The target is a bacterial DUF1905 domain-containing protein.

Target sequence: MDEYERKIKAKVWLYPGPSPWYFITIPEKNSLEIKKKFGAFHRGWGSIPVRIRLGLTNWDTSIFWEKKGTYILPIKKSVRASEKITSGDTVSFTMTIQNIV

Starting nanobody (VHH) binder, numbered sequentially rather than by an antibody scheme: QVQLVESGGGSVQAGGSLRLSCAASGSNILALIMGWYRQAPGKQRELVAAITLDGSTDYADFVKGRFTISRDNAKNTVYLQMNSLKPEDTAVYYCKALLLKSPDNVEFYDYWGQGTQVTVSS

Backbone model:
Amino acid sequence: MDEYERKIKAKVWLYPGPSPWYFITIPEKNSLEIKKKFGAFHRGWGSIPVRIRLGLTNWDTSIFWEKKGTYILPIKKSVRASEKITSGDTVSFTMTIQNIV
Amino acid sequence: QVQLVESGGGSVQAGGSLRLSCAASGSNILALIMGWYRQAPGKQRELVAAITLDGSTDYADFVKGRFTISRDNAKNTVYLQMNSLKPEDTAVYYCKALLLKSPDNVEFYDYWGQGTQVTVSS
């Protein structure tokens, strides 16, 4: 089984709109590396399931490819509350993509 | 409950135009990507056009500049302006969306519309 694991440092941002969607943009270098290795296996139109370890939390989610060349990662409220995260913060986390067969 | 509601299909003569609309209904949703597929009888469903949250577009080669996709992010609505229509564009056109639901829990879902018929006569 192929596996991809990287430590990533990136900034949290709030999507402008009526509902509070929080995202992290995966840095371009990591995003292009992921796209090259896993791009043929995107679910739907460019989502890849991932496991995130940030501080003391672990959770499963997905990243979504944007044609500007990066993936975005949504960050749910329970994690933001537990790890005291808000928009503008820089966070460090480990992202794992397990084999897509 | 989320629904994708298409409108704007119909019959038109070759060279004509139609504008398709698709709205994602529901509260606490965000459409990350929306787009259009089409399926003619006996053929496989094929991508026509897609547009991402950041406004980036992707078009099938057969579009050749005849169709324009756009979106209204506040309404989670996508549009397809189809100009210079040809008989080979005759198909059922399906809206597809990749949605995030519930900003607190954040879940990804693929949804399809029920389809709208486009008929182009020569």
């Amino acid at each position: 089984m192929d596996e991809y694991e990287r430590k990533i440092k990136a900034k949290v941002w709030l999507y402008p709109g009526p509902s509070p969607w929080y995202f992290i943009t995966i840095p371009e270098k990591n995003s292009l590396e992921i796209k090259k290795k896993f791009g043929a296996f995107h679910r739907g139109w460019g989502s890849i399931p991932v496991r995130i370890r940030l501080g003391l939390t672990n959770w499963d989610t997905s990243i979504f490819w944007e044609k500007k060349g990066t993936y975005i990662l949504p960050i749910k409220k329970s994690v933001r509350a537990s790890e005291k995260i808000t928009s503008g913060d820089t966070v460090s986390f480990t992202m794992t993509i397990q084999n897509i067969v | 409950q989320v629904q994708l509601v298409e409108s704007g299909g119909g019959s038109v003569q070759a060279g004509g135009s139609l504008r398709l609309s698709c709205a994602a209904s529901g509260s606490n949703i965000l459409a990350l990507i929306m787009g259009w597929y089409r399926q003619a009888p006996g053929k496989q469903r094929e991508l026509v056009a897609a547009i991402t949250l950041d406004g980036s577009t992707d078009y099938a080669d057969f579009v050749k500049g005849r169709f324009t996709i756009s979106r209204d992010n506040a309404k989670n609505t996508v549009y397809l302006q189809m100009n210079s229509l040809k008989p080979e564009d005759t198909a059922v056109y399906y809206c597809k969306a990749l949605l995030l639901k519930s900003p607190d829990n954040v879940e990804f879902y693929d949804y399809w519309g029920q389809g709208t018929q486009v008929t182009v006569s020569s």

All structures and binding effects described here are computed predictions, and none has been measured.

## Mutant 1: Lys96Thr

Lys96 in the binder's CDR3, which rests against target Trp45, becomes threonine. This variant is predicted to bind less tightly than the starting design, which remains the baseline. Thr96 still touches Trp45, but its short, branched side chain probably covers the indole ring less well than lysine's long hydrocarbon stem.

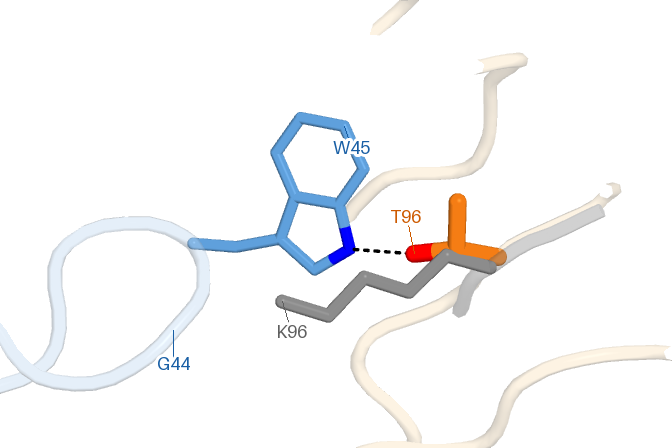
Lys96Thr is shown with target Gly44 and Trp45, with the old side chain gray, the new one orange and target residues blue. The close-ups each come from a single predicted structure, whose polar contacts are dashed; the text follows the consensus of the predictions, so the two can differ.

## Mutant 2: Leu30Val

This swap shortens a CDR1 leucine that lies against target Tyr15, Trp21 and Phe23. One would expect the variant to bind more weakly than the baseline. Val30 no longer reaches Phe23, and several contacts shift elsewhere. The aromatic cluster appears to need the extra length of leucine.

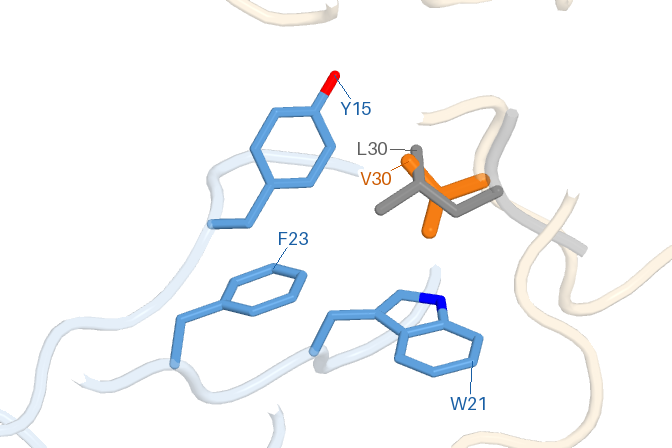
Leu30Val is shown with target Tyr15, Trp21 and Phe23.

## Mutant 3: Ser102Tyr

Tyrosine replaces CDR3 Ser102, which only grazes target Trp21. Predicted affinity after the swap is essentially unchanged, and serine stays. Tyr102 is just as peripheral, so its ring seems to find no useful surface to cover.

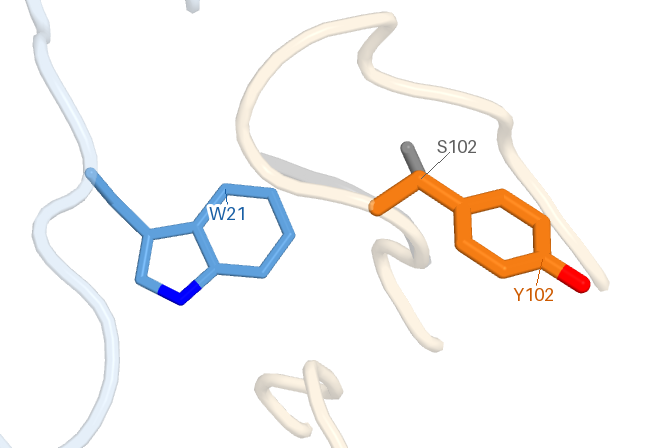
Ser102Tyr is shown with target Trp21.

## Mutant 4: Leu32Tyr and Lys96Arg

Binder Leu32 in CDR1 contacts target Phe23 and Phe64, while binder Lys96 meets target Trp45. The predicted consequence of enlarging both is greatly weakened binding relative to the baseline. The complex cannot be modelled reliably, leaving the new contacts unknown. Tyrosine may crowd the phenylalanines, but neither swap can be blamed individually.

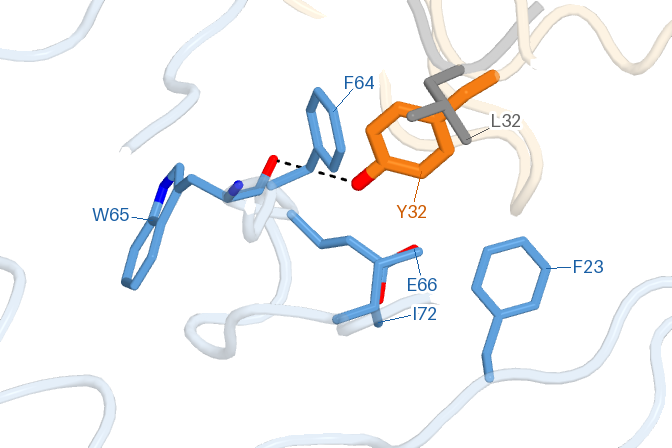
Leu32Tyr is shown with target Phe23, Phe64, Trp65, Glu66 and Ile72.

## Mutant 5: Leu30Arg and Pro103Phe

Binder Leu30 sits on target Tyr15, Trp21 and Phe23, and CDR3 Pro103 on target Pro20 and Trp21. Set against the baseline, the double mutant is computed to be far worse. No trustworthy binding geometry emerges. A charge among the aromatic rings or the loss of proline's restraint on the loop could each be responsible.

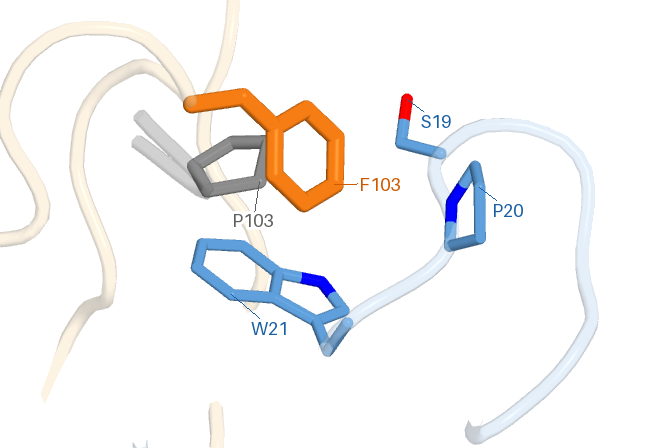
Pro103Phe is shown with target Ser19, Pro20 and Trp21.

## Mutant 6: Asp54Leu

Leucine replaces CDR2 Asp54, which lies against the similarly charged target Glu66. This variant is predicted to bind more tightly and becomes the baseline. Leu54 keeps the contact and adds a backbone hydrogen bond to Glu66, which also gains a hydrogen bond from binder Thr52. Removing the repulsion probably lets CDR2 settle around the glutamate.

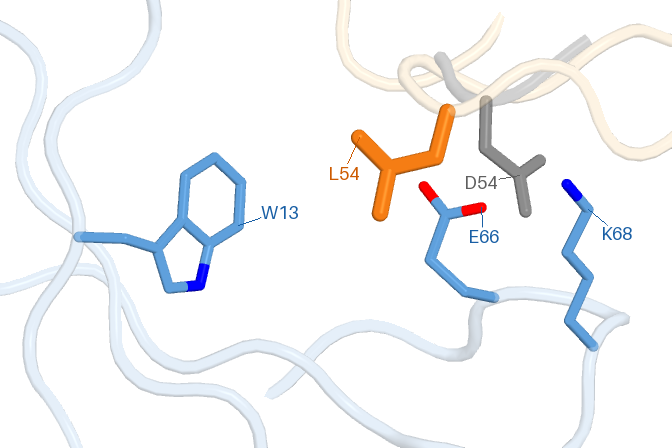
Asp54Leu is shown with target Trp13, Glu66 and Lys68.

## Mutant 7: Leu98Pro

CDR3 Leu98, in contact with target Trp45 and Phe64, becomes proline. One would expect binding about as tight as that of the baseline, which is retained. Pro98 leaves Phe64 and only brushes Trp45, but binder Leu100 now reaches Phe64, which may compensate.

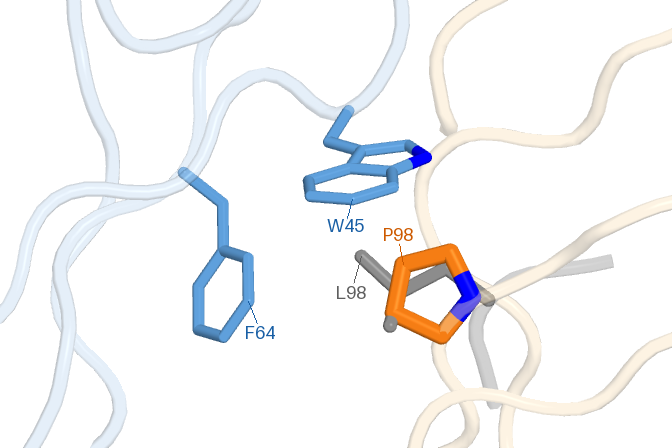
Leu98Pro is shown with target Trp45 and Phe64.

## Mutant 8: Ser56Thr

The swap adds a methyl group to CDR2 Ser56, which touches target Lys67. Modelled affinity stays near that of the baseline, and the swap is not kept. Thr56 makes the same contact, suggesting that the methyl adds little.

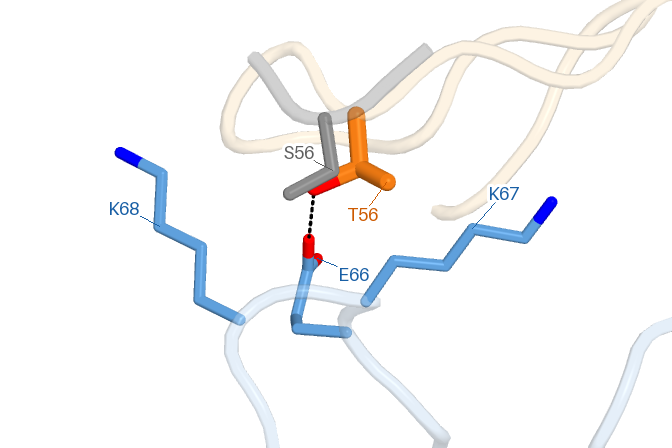
Ser56Thr is shown with target Glu66, Lys67 and Lys68.

## Mutant 9: Ile33Thr

CDR1 Ile33, beside target Trp45, becomes a smaller, polar threonine. The predicted consequence is strengthened binding, and the swap joins Asp54Leu in the baseline. Thr33 still meets Trp45, while binder Leu100 gains target Phe64 and binder Leu32 loses target Phe23. These contacts do not clearly explain the gain, although a hydroxyl may suit the nearby target backbone.

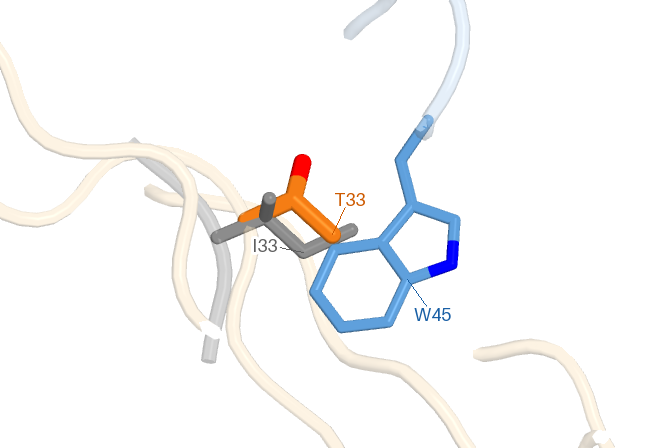
Ile33Thr is shown with target Trp45.

## Mutant 10: Leu32Ile and Leu98Asp

Both binder leucines touch target Phe64 in the current baseline. Against that reference the double mutant is computed to be roughly equivalent, and it is not adopted. Ile32 contacts target Phe23 as well as Phe64. Asp98 instead lies against target Gly44 and Trp45, hydrogen bonding to the latter's backbone. New polar contacts may offset the lost hydrophobic contact at position 98.

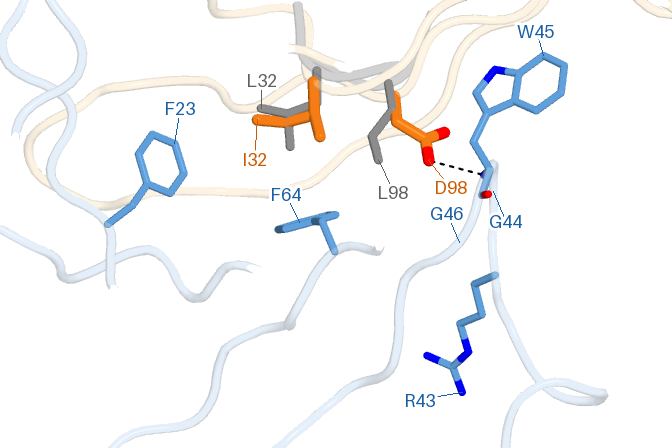
Leu98Asp and Leu32Ile are shown with target residues including Phe23, Gly44, Trp45 and Phe64.

## Mutant 11: Leu53Glu

Glutamate replaces CDR2 Leu53, which leans on target Tyr15 and forms a backbone hydrogen bond to target Glu66. This variant is predicted to bind far less tightly than the baseline. Glu53 still touches Tyr15 but brings a negative charge close to Glu66. Binder residues 53 and 54 lose their backbone bonds to Glu66, and binder Asn73 loses its bond to Tyr15. Repulsion probably dislodges the loop.

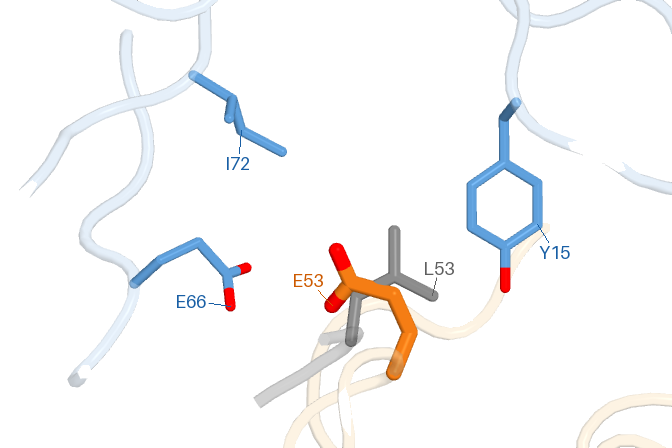
Leu53Glu is shown with target Tyr15, Glu66 and Ile72.

## Mutant 12: Thr52Lys

CDR2 Thr52, hydrogen bonded to target Glu66, becomes lysine. One would expect this variant to bind about as tightly as the baseline, so threonine stays. Lys52 lies along target Trp65 and Glu66 and bonds to the target backbone at Trp45 and Trp65. No salt bridge forms, and the swap seems merely to trade comparable interactions.

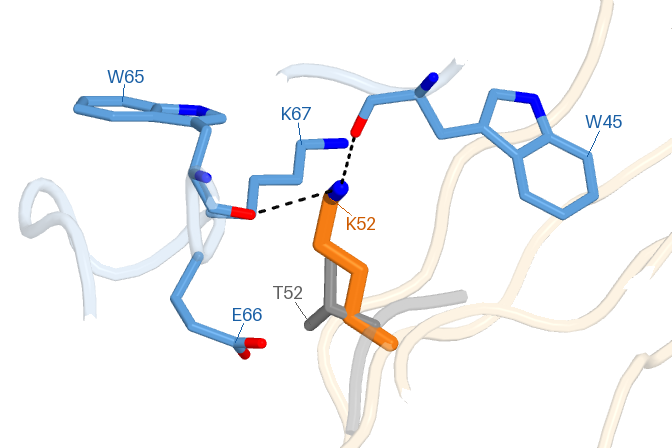
Thr52Lys is shown with target Trp45, Trp65, Glu66 and Lys67.

## Mutant 13: Ala97Val

Valine replaces CDR3 Ala97, which scarcely reaches target Trp45. Predicted affinity is effectively unchanged, and the baseline stands. Val97 engages Trp45 no further, probably because its side chain points away from the interface.

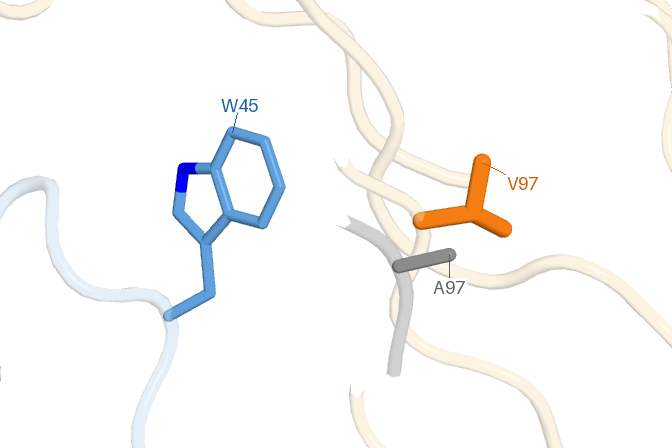
Ala97Val is shown with target Trp45.

## Mutant 14: Leu32Ile

Binder Leu32, resting on target Phe64, now changes to isoleucine on its own. The computed consequence is preserved binding, and the baseline keeps leucine. Ile32 adds target Phe23, perhaps to little effect because binder Leu30 already serves that part of the aromatic surface.

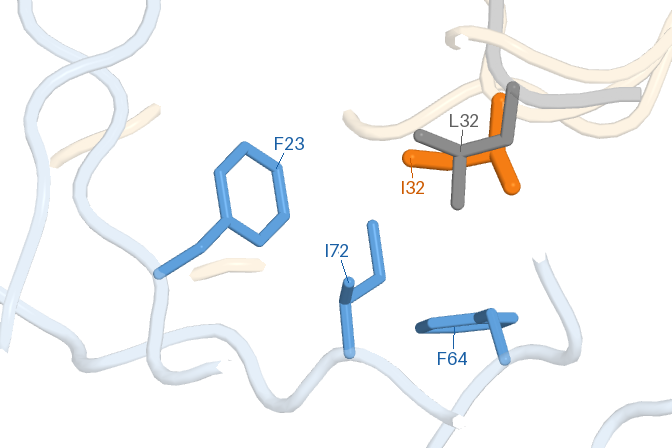
Leu32Ile is shown with target Phe23, Phe64 and Ile72.

## Mutant 15: Lys96Asp and Val106Leu

In CDR3, Lys96 touches target Trp45, and Val106 touches target Pro74 and Lys76. Compared with the baseline, the double mutant is predicted to be worse. Asp96 stays on Trp45, while Leu106 adds target Trp21 and Ile75. Losing lysine's long stem is a plausible cause, as with Lys96Thr, but the effects of the two swaps are not separated.

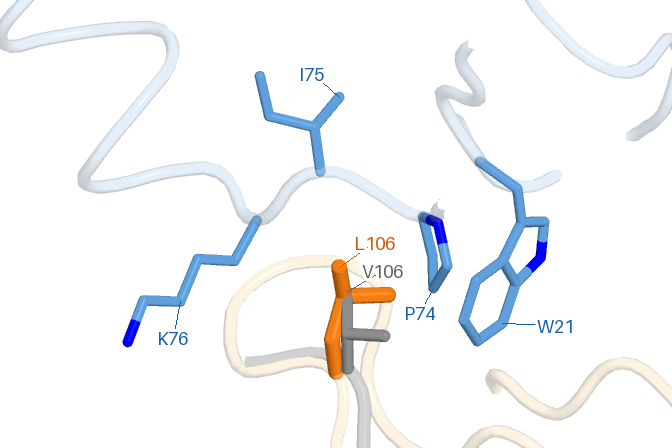
Val106Leu is shown with target Trp21, Pro74, Ile75 and Lys76.

## Mutant 16: Ala97Leu

Binder Ala97, at the fringe of target Trp45, becomes leucine. This variant is predicted to bind about as tightly as the baseline and is not carried forward. The contact remains marginal, as it does with valine, suggesting that bulk here does little for the interface.

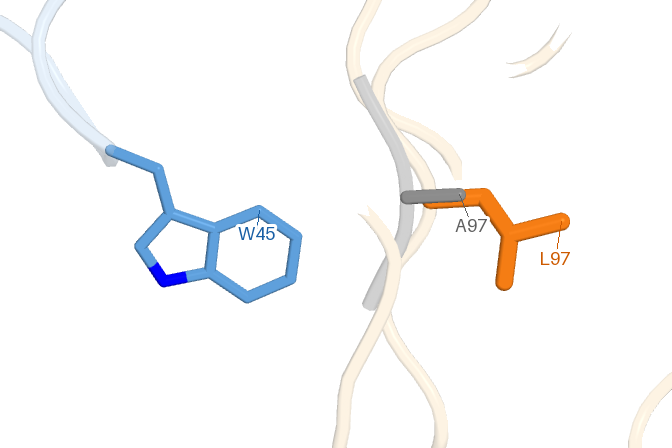
Ala97Leu is shown with target Trp45.

## Mutant 17: Leu53Ile

The swap moves the branch point of binder Leu53, which contacts target Tyr15 and makes a backbone hydrogen bond to target Glu66. One would expect weaker binding than with the baseline. Ile53 touches target Tyr15 and Phe23, and its backbone bond switches to Tyr15. Binder Leu30 gains a backbone bond to Tyr15 and a contact with target Pro18, but loses its packing against target Tyr15, Trp21 and Phe23. That displacement probably outweighs the gains.

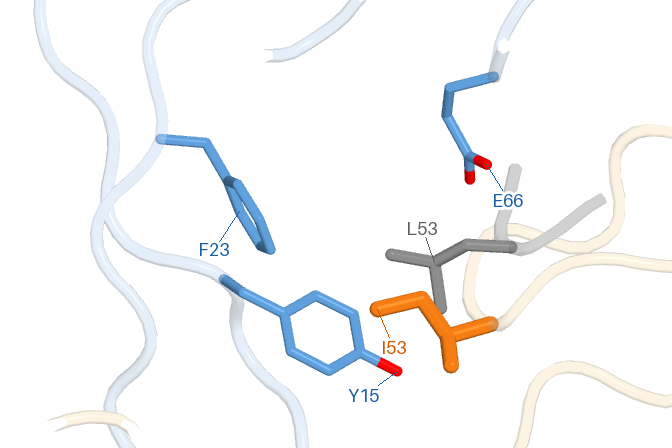
Leu53Ile is shown with target Tyr15, Phe23 and Glu66.

## Mutant 18: Asp104Glu and Phe108His

In CDR3, Asp104 touches target Lys77 and shares a main-chain hydrogen bond with it, while Phe108 contacts target Ser62 and Phe64. Predicted affinity after the two swaps is improved, and both enter the baseline. Glu104 retains the Lys77 interactions. His108 keeps Phe64 and exchanges Ser62 for a hydrogen bond to target Ser47, and binder Val106 gains target Trp21. A ring that can also hydrogen bond may suit this partly polar site, although neither swap is tested alone.

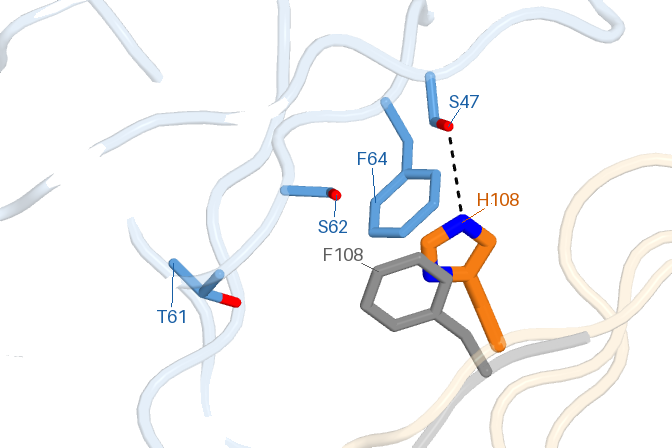
Phe108His is shown with target Ser47, Thr61, Ser62 and Phe64.

## Mutant 19: Leu32Ile and Ser102Met

Binder Leu32 contacts target Phe64, and binder Ser102 skims target Trp21. Relative to the baseline, the double mutant is computed to be worse and is set aside. Ile32 again adds target Phe23, and Met102 remains peripheral. The contacts do not explain the loss, and Leu32Ile alone is neutral on the preceding baseline.

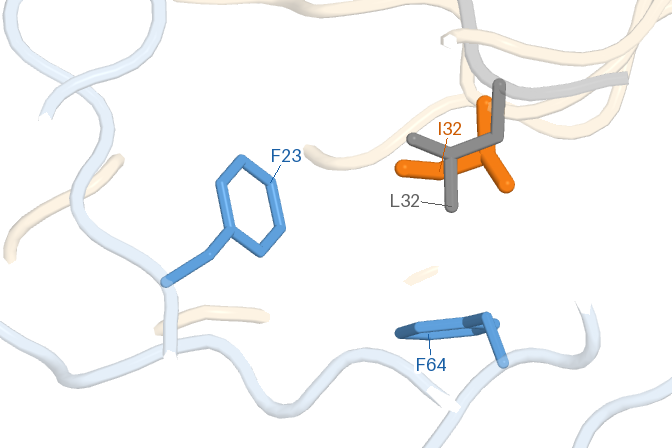
Leu32Ile is shown with target Phe23 and Phe64.

## The resulting design

The best design carries Ile33Thr, Asp54Leu, Asp104Glu and Phe108His. It is predicted to bind far better than the starting nanobody, and its interface is modelled with confidence.

Final sequence: QVQLVESGGGSVQAGGSLRLSCAASGSNILALTMGWYRQAPGKQRELVAAITLLGSTDYADFVKGRFTISRDNAKNTVYLQMNSLKPEDTAVYYCKALLLKSPENVEHYDYWGQGTQVTVSS

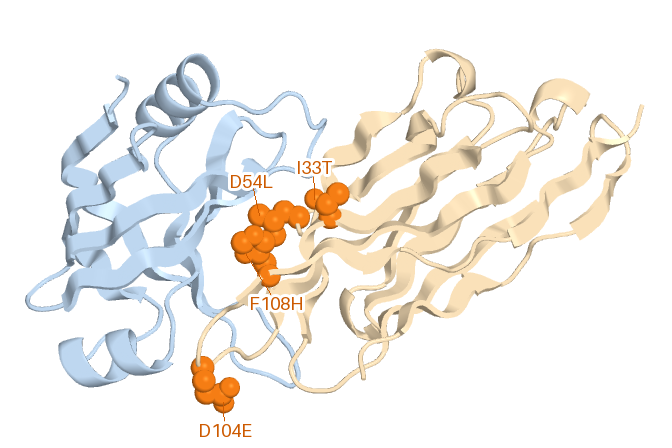
The whole final complex is shown with the target pale blue, the binder pale orange and side chains that differ from the start as orange spheres.

## What the predictions favor

The predictions favor aliphatic side chains of the appropriate shape on the target's aromatic surface. Binder Leu30, Leu32, Leu53, Leu98 and Leu100 together cover target Tyr15, Trp21, Phe23 and Phe64. Leucine is preferred at 30 and 53, where even conservative swaps lower predicted affinity, whereas 32 accepts isoleucine and 98 accepts proline. Around target Trp45, the models favor a long lysine at binder position 96 and a small, polar threonine at 33, which in the final complex hydrogen bonds to the backbone of target Gly44.

Polar contacts surround this core. Uncharged binder residues at 52 to 54 hydrogen bond to target Glu66, binder Asp58 forms salt bridges with target Arg43 and Lys67, and binder Asn73 bonds to target Tyr15. Binder Glu104 and His108, favored as a pair, engage the backbone of target Lys77 and target Ser47, respectively.

The predictions argue against acidic residues at binder positions 53 and 54, short side chains at 30 and 96, and the bulky pairs Leu32Tyr with Lys96Arg and Leu30Arg with Pro103Phe. Enlarging the peripheral binder residues 97 and 102 offers no predicted benefit.